# Designing a nanobody against an azoreductase

The target is FMN-dependent NADH-azoreductase from Eubacteriales.

Target sequence: MKLLFINSCVRAESRTLQLCRAYMEGLQKEWTIQEVDLQKESLMPYTEQMLEKRAADIQNHDYSAPGFQYAREFALADAVLIGAPYWDLSFPSSLKVYFEHICVNGITFRYSEAGLPVPMCRARELMYITTCGGYIGERNSADQYIRDLCGMFGIGKVRFFAAEGLDIAENNAALIMAGAKNELSKL

Starting nanobody, numbered sequentially: QVQLQESGGGLVQAGGSLRLSCAASGRTGFIFYVGWFRQAPGKEREFVAAIGWSSGRTYDADSVKGRFAISRDNAKNTVYLQMNSLKPEDTAVYYCAAQIVRSTTTPAENYQYWGQGTQVTVSS

Backbone model:
């Protein structure tokens, strides 16, 4: 079974990346991990020319086009892990760019005759792991956005884990991180 | 680790009331939801109610809506299930459960930690 690990972490010492590794280390041996490290990918926000090429390729049903590589990989994954630190009430912008490249009509979803999205992804579950210097609170637009995308993709089991308060002076960040790694490795 | 301890079960006549308690200890800071489930003999475990650990938002099964109320005491790390207008069909072992990895509230498999259960028996 294939786990697609979407790594939006920036720093080598990323606390979110450490949690993702703890989660993956707890996985059963039948899982093969495919990492998409967004710092190493050549993904860019769409320009007008890129949108024209994309539209033409979709119109011609050319789903093997190189620009759809990420959408094809996402559609064929058996499960998804997203590692993304909590930045500015959301996730890093590189992850948004990645999402724009995978939401492709004819690959990850399609439209019915009534104009409603119909899922085309294989994945049954997604785990979203974040770390936050403060506390996220009741509003979590990042989690809600990812859940809404999973609705379009047909991913029914969407899970979210956060290690919070890591920059709060009264807290013991090392203890929070050790606890978080321990919980994630047991899943 | 999260530890959960239920209390408050017992024998009660139909139409009566009970309040169950679930005391949480350990790494309670990771809890998203606390839920109550019940299991009658020969039946599968059934969702009863859940509460958001931080938000206080409540979720109720249709079978208990209007009769049961879930609440949380922030100072005591304790969740309560107030059960009113009890019926013989409410007879079951009631389990408290904690969800530390957020997902939907009703499936039992979404909860990572479980108490040992407390018996509620409603006589006619």

Every structure and outcome here is computed, and none is confirmed by experiment.

## CDR3 and the target's charged residues

The starting nanobody has no reliable pose, so its Ser103 has no assignable partners. Does S103D, in CDR3, send binding up, down or nowhere? Up, by prediction, and this mutant becomes the parent, the design that further replacements build on. Asp103 forms a salt bridge with target Lys157, which may help settle the loop against this basic patch.

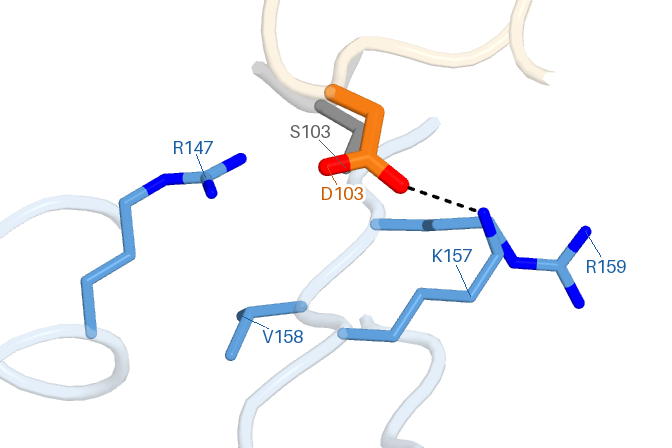
S103D, with the old side chain gray, the new one orange, and target Arg147, Lys157, Val158 and Arg159 blue. Each close-up shows one of several predicted models, with close polar atoms joined by dashes; some don't hold up in repeat predictions, and the text doesn't count them.

Binder Arg102 forms a salt bridge with target Asp143 and lies against Phe160, while binder Tyr113 hydrogen-bonds to target Glu183 and Lys186. Is R102H with Y113I better than the parent, worse or the same? It is predicted to be far worse. No reliable pose remains, plausibly because mostly neutral histidine and nonpolar isoleucine cannot keep those polar links.

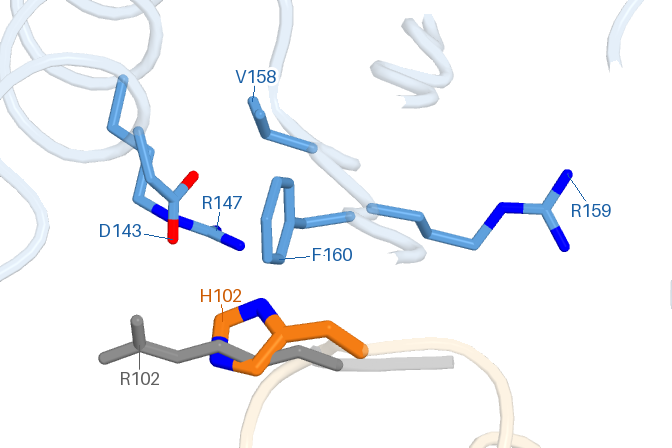
R102H overlaid on the parent's pose, with target Asp143, Arg147, Val158, Arg159 and Phe160.

## CDR2 and the target around Glu164

Neither Ser54 nor Ser55 of the binder touches the target consistently. Can a mutant with S54R and S55G out-bind the parent? Yes, by a wide predicted margin, and both replacements carry forward. Arg54 rests against target Tyr135 and pairs with Glu164, while Gly55 grazes target Glu138. Binder Asp103 loses its salt bridge. The new charge pair is a likely contributor, though glycine's flexibility could also help.

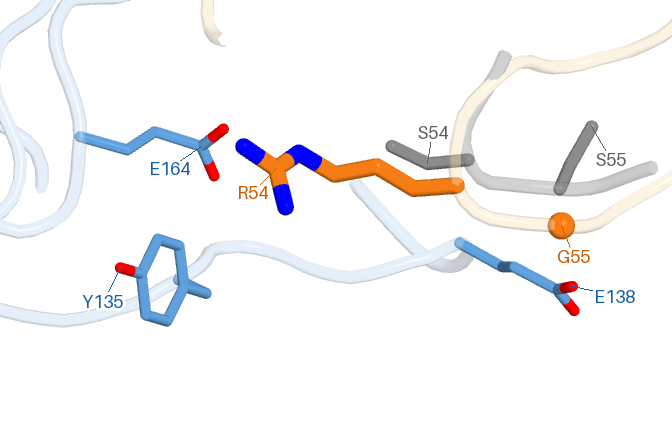
S54R and S55G, with target Tyr135, Glu138 and Glu164.

What does R54Y do to the interaction, given that arginine's contacts with target Tyr135 and Glu164? It greatly loosens the modelled interaction. Tyr54 only brushes Glu164, and binder Phe30 loses target Ala163, although the Asp103 bridge returns. An uncharged ring appears to be a poor substitute opposite this acid.

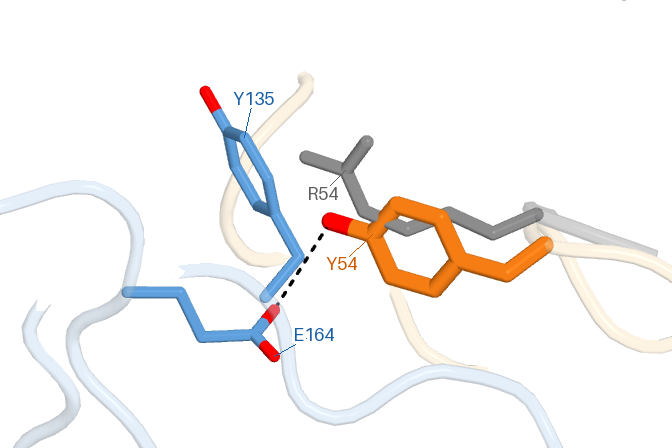
R54Y, with target Tyr135 and Glu164.

## The target's strands and neighbouring helix

In CDR1, Phe30 nestles between target strand residues Phe161 and Ala163 and helix residues Ile176, Gly179, Ala180 and Glu183. Binder Gly55 skims target Glu138. Is F30I with G55T positive, negative or null for affinity? Strongly negative, by prediction. The mutant finds no dependable pose. Isoleucine may underfill the ring's space, or threonine may strain CDR2.

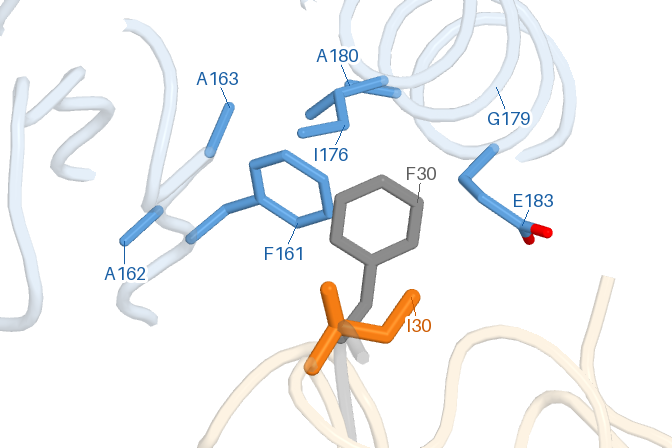
F30I, with target Phe161, Ala162, Ala163, Ile176, Gly179, Ala180 and Glu183.

Binder Gly56 also skims target Glu138, and binder Asp103 leans on target Arg159. What happens if we introduce G56A and D103K? Predicted binding falls sharply, and the pose becomes uncertain. Lysine could be repelled by target Lys157 and Arg159, but the alanine's share is unknown.

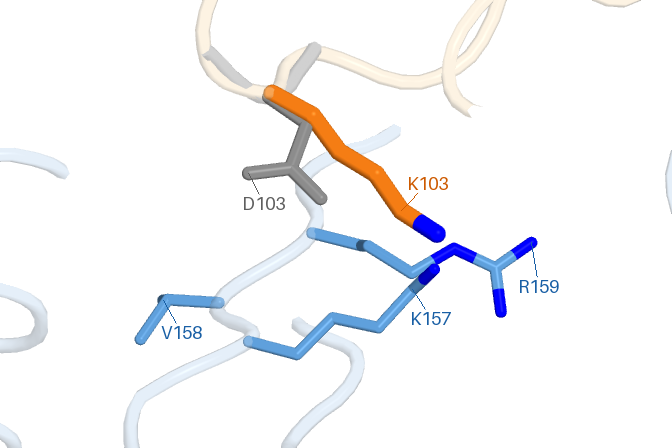
D103K overlaid on the parent's pose, with target Lys157, Val158 and Arg159.

In CDR3, Ile100 rests on target Glu183, while Pro107 has no steady partner. Do I100V and P107R move binding up or down, or leave it flat? About flat, by prediction, so the parent stays. Val100 lightly touches target Phe161 and Glu183, and Arg107 finds no lasting contact. Binder Asp103 and Asn110 gain bonds to target Lys157, perhaps offsetting the lighter packing.

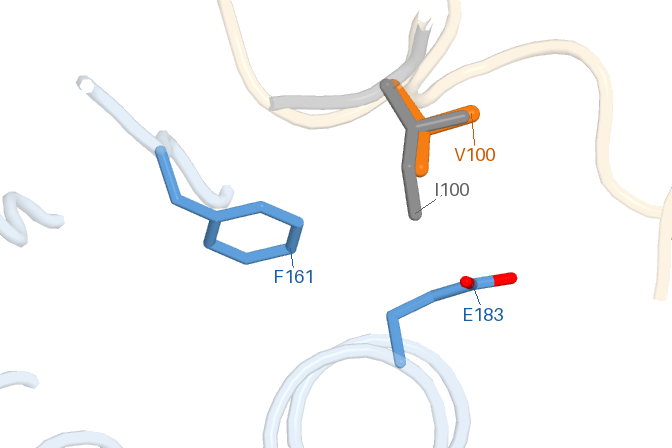
I100V, with target Phe161 and Glu183.

Binder Gly56 just reaches target Glu138, whereas binder Tyr113 bonds to Glu183 and Lys186 on the target helix. Is G56E with Y113T better, worse or the same for binding? Far worse, in the model. Glu56 still grazes Glu138, and Thr113 loses the helix. New bonds from binder Arg27 to the target's Leu175 backbone, and from binder Asp103 and Asn110 to target Lys157, do not compensate. Threonine is probably too short, and the adjacent acids may also repel.

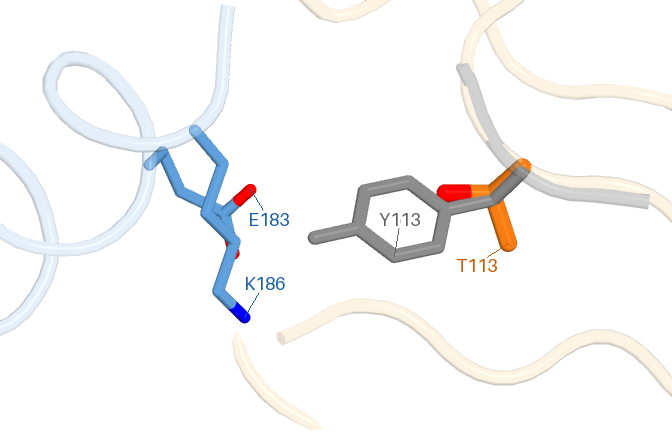
Y113T, with target Glu183 and Lys186.

## CDR3 along the target strand

Besides its side-chain contacts with target Asp143 and Phe160, binder Arg102 has backbone hydrogen bonds with target Arg147 and Phe160. Its neighbour Asp103 lies against target Arg159. Can R102G with D103N out-bind the parent? No, it is predicted to fall far short. Gly102 keeps the backbone bonds but loses the salt bridge and packing, and Asn103 only brushes target Arg147, Val158 and Arg159. Backbone pairing alone seems insufficient.

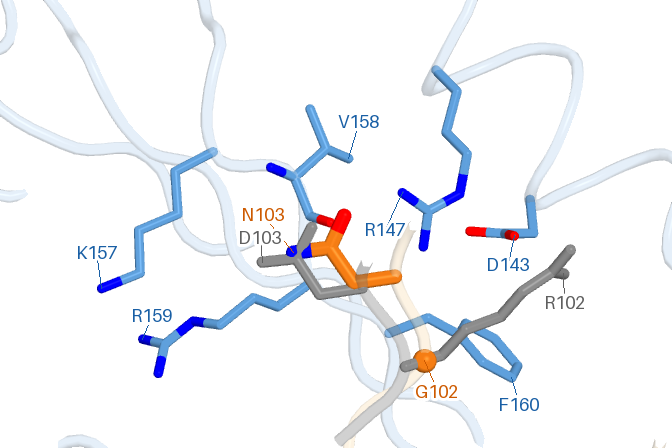
R102G and D103N, with target Asp143, Arg147, Lys157, Val158, Arg159 and Phe160.

What do I100V and D103Q do, replacing residues that rest on target Glu183 and Arg159, respectively? They loosen the predicted interaction. Val100 again makes only light contact, while Gln103 still lies against Arg159. Since I100V is tolerated alongside P107R, the likelier cause is losing a negative charge beside a basic patch.

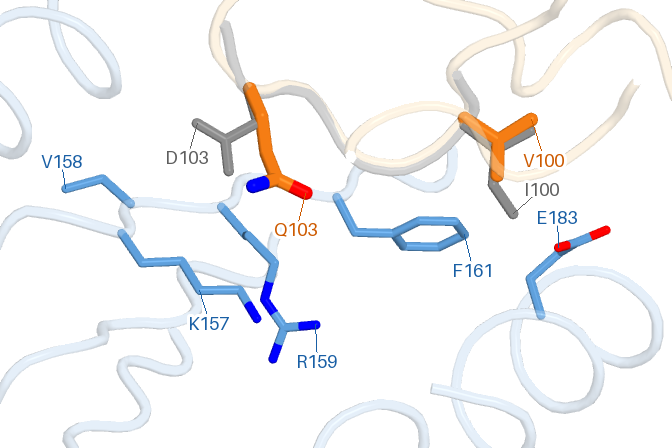
D103Q and I100V, with target Lys157, Val158, Arg159, Phe161 and Glu183.

Binder Val101 tucks against target Met127, Arg159 and Leu187. Would you rate V101Y positive, negative or null for affinity? Negative, the prediction says. Tyr101 keeps those partners, adds target Phe161 and Leu184, and hydrogen-bonds to the Glu183 backbone. Binder Asp103 even gains a salt bridge with target Arg147. The contacts do not explain the loss, though the larger ring may crowd the site.

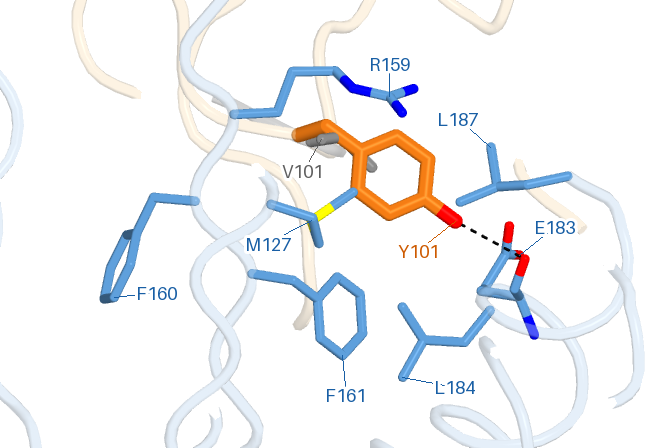
V101Y, with target Met127, Arg159, Phe160, Phe161, Glu183, Leu184 and Leu187.

## CDR1 across the helix and strand

Binder Arg27 touches target Gly179, hydrogen-bonds to Asn182 and pairs with Glu183, but sits near the target's like-charged Lys186. Binder Phe32 lies against target Phe160. What happens to binding with R27Y and F32E? It is predicted to increase, making this mutant the parent. Tyr27 settles on target Ile176, and Glu32 keeps the Phe160 contact. Binder Asp103 and Asn110 bond to target Lys157, while binder Arg54 leaves target Tyr135 and binder Arg102 loses its backbone bond with target Arg147. Nonpolar packing and less repulsion may outweigh the lost bonds.

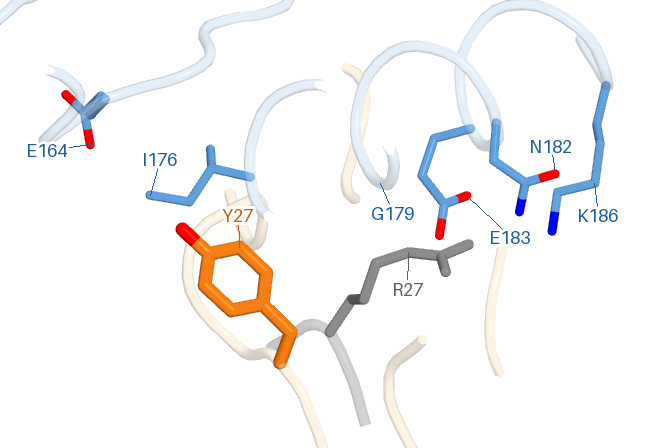
R27Y, with target Glu164, Ile176, Gly179, Asn182, Glu183 and Lys186.

With binder Glu32 against target Phe160, does E32Y take binding up, down or nowhere? Down, by prediction. Tyr32 also meets Phe160, and binder Arg54 regains target Tyr135, so the contacts offer no clear reason.

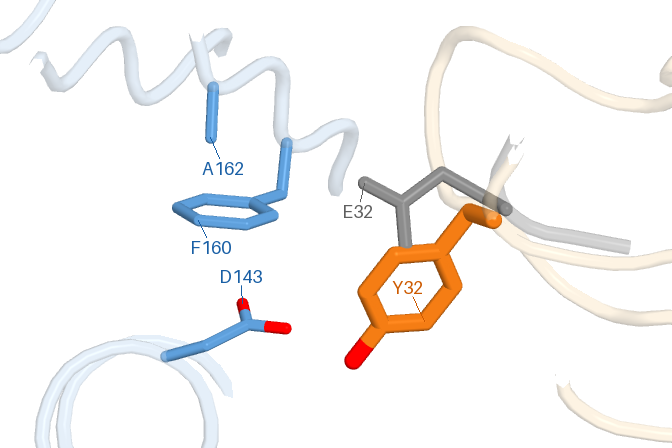
E32Y, with target Asp143, Phe160 and Ala162.

Y27R restores arginine in place of the ring on target Ile176. Is this mutant better, worse or the same? Its computed binding is far worse. Arg27 touches target Gly179 without recovering its earlier polar bonds, while binder Phe30 and Glu32 lose target Ala163 and Phe160, respectively. Tyr27 therefore matters when Glu32 is present, perhaps by seating the whole loop.

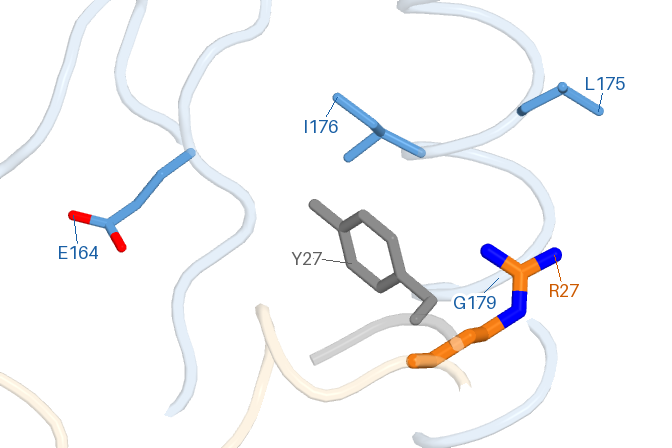
Y27R, with target Glu164, Leu175, Ile176 and Gly179.

Can E32L, which replaces the glutamate on target Phe160 with a nonpolar side chain, out-bind the parent? No, it falls far short in the model. Leu32 keeps that contact, and binder Arg54 again returns to target Tyr135. Both uncharged replacements trail glutamate, suggesting that its charge helps, although no specific bond shows how.

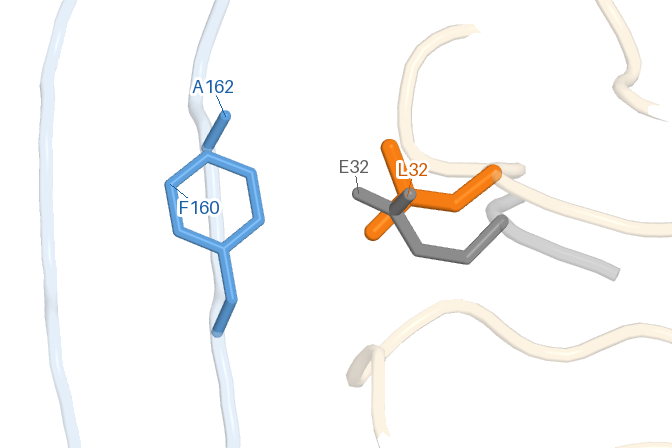
E32L, with target Phe160 and Ala162.

Binder Phe30 still sits between the target's strand and helix, and binder Tyr113 still bonds to target Glu183 and Lys186. What do F30L and Y113Q do to the interaction? They are predicted to loosen it severely, and no trustworthy pose remains. Losing either ring's shape and reach could be responsible.

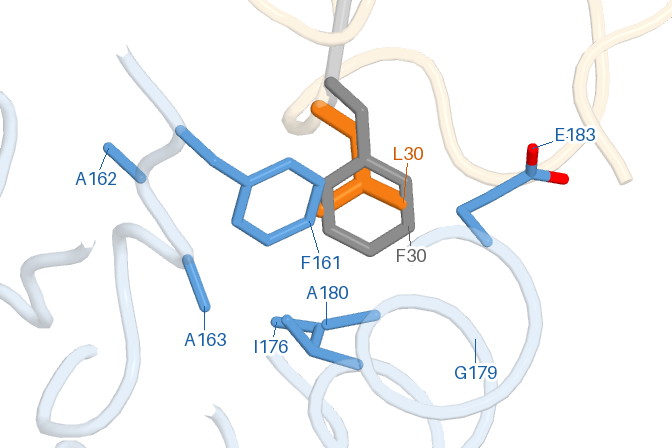
F30L, with target Phe161, Ala162, Ala163, Ile176, Gly179, Ala180 and Glu183.

## The whole interface

The best design carries R27Y, F32E, S54R, S55G and S103D. It has a confidently modelled interface and is predicted to bind far better than the start.

Its sequence: QVQLQESGGGLVQAGGSLRLSCAASGYTGFIEYVGWFRQAPGKEREFVAAIGWRGGRTYDADSVKGRFAISRDNAKNTVYLQMNSLKPEDTAVYYCAAQIVRDTTTPAENYQYWGQGTQVTVSS

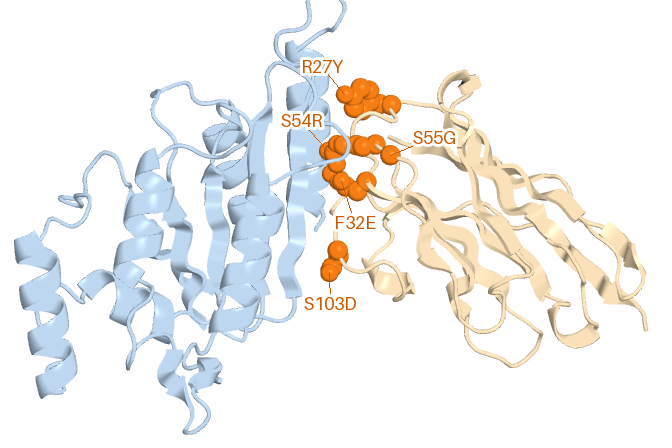
The final complex, with the target pale blue, the binder pale orange and side chains that differ from the start as orange spheres.

The predictions favor aromatic binder residues along the target helix: Tyr27 on Ile176, Phe30 between helix and strand, and Tyr113 reaching Glu183 and Lys186. They also favor matched charges, with binder Arg54, Arg102 and Asp103 facing target Glu164, Asp143 and Lys157, respectively. The evidence for positions 30, 102 and 113 comes only from double replacements.

Elsewhere on the binder, the models prefer compact valine to tyrosine at 101, and glutamate to tyrosine or leucine at 32. Keeping glycine at 55 and 56 is the cautious choice, although neither is tested alone. The predictions argue against trimming the aromatic rings, neutralizing or reversing the paired charges, and adding bulk merely to make more contacts.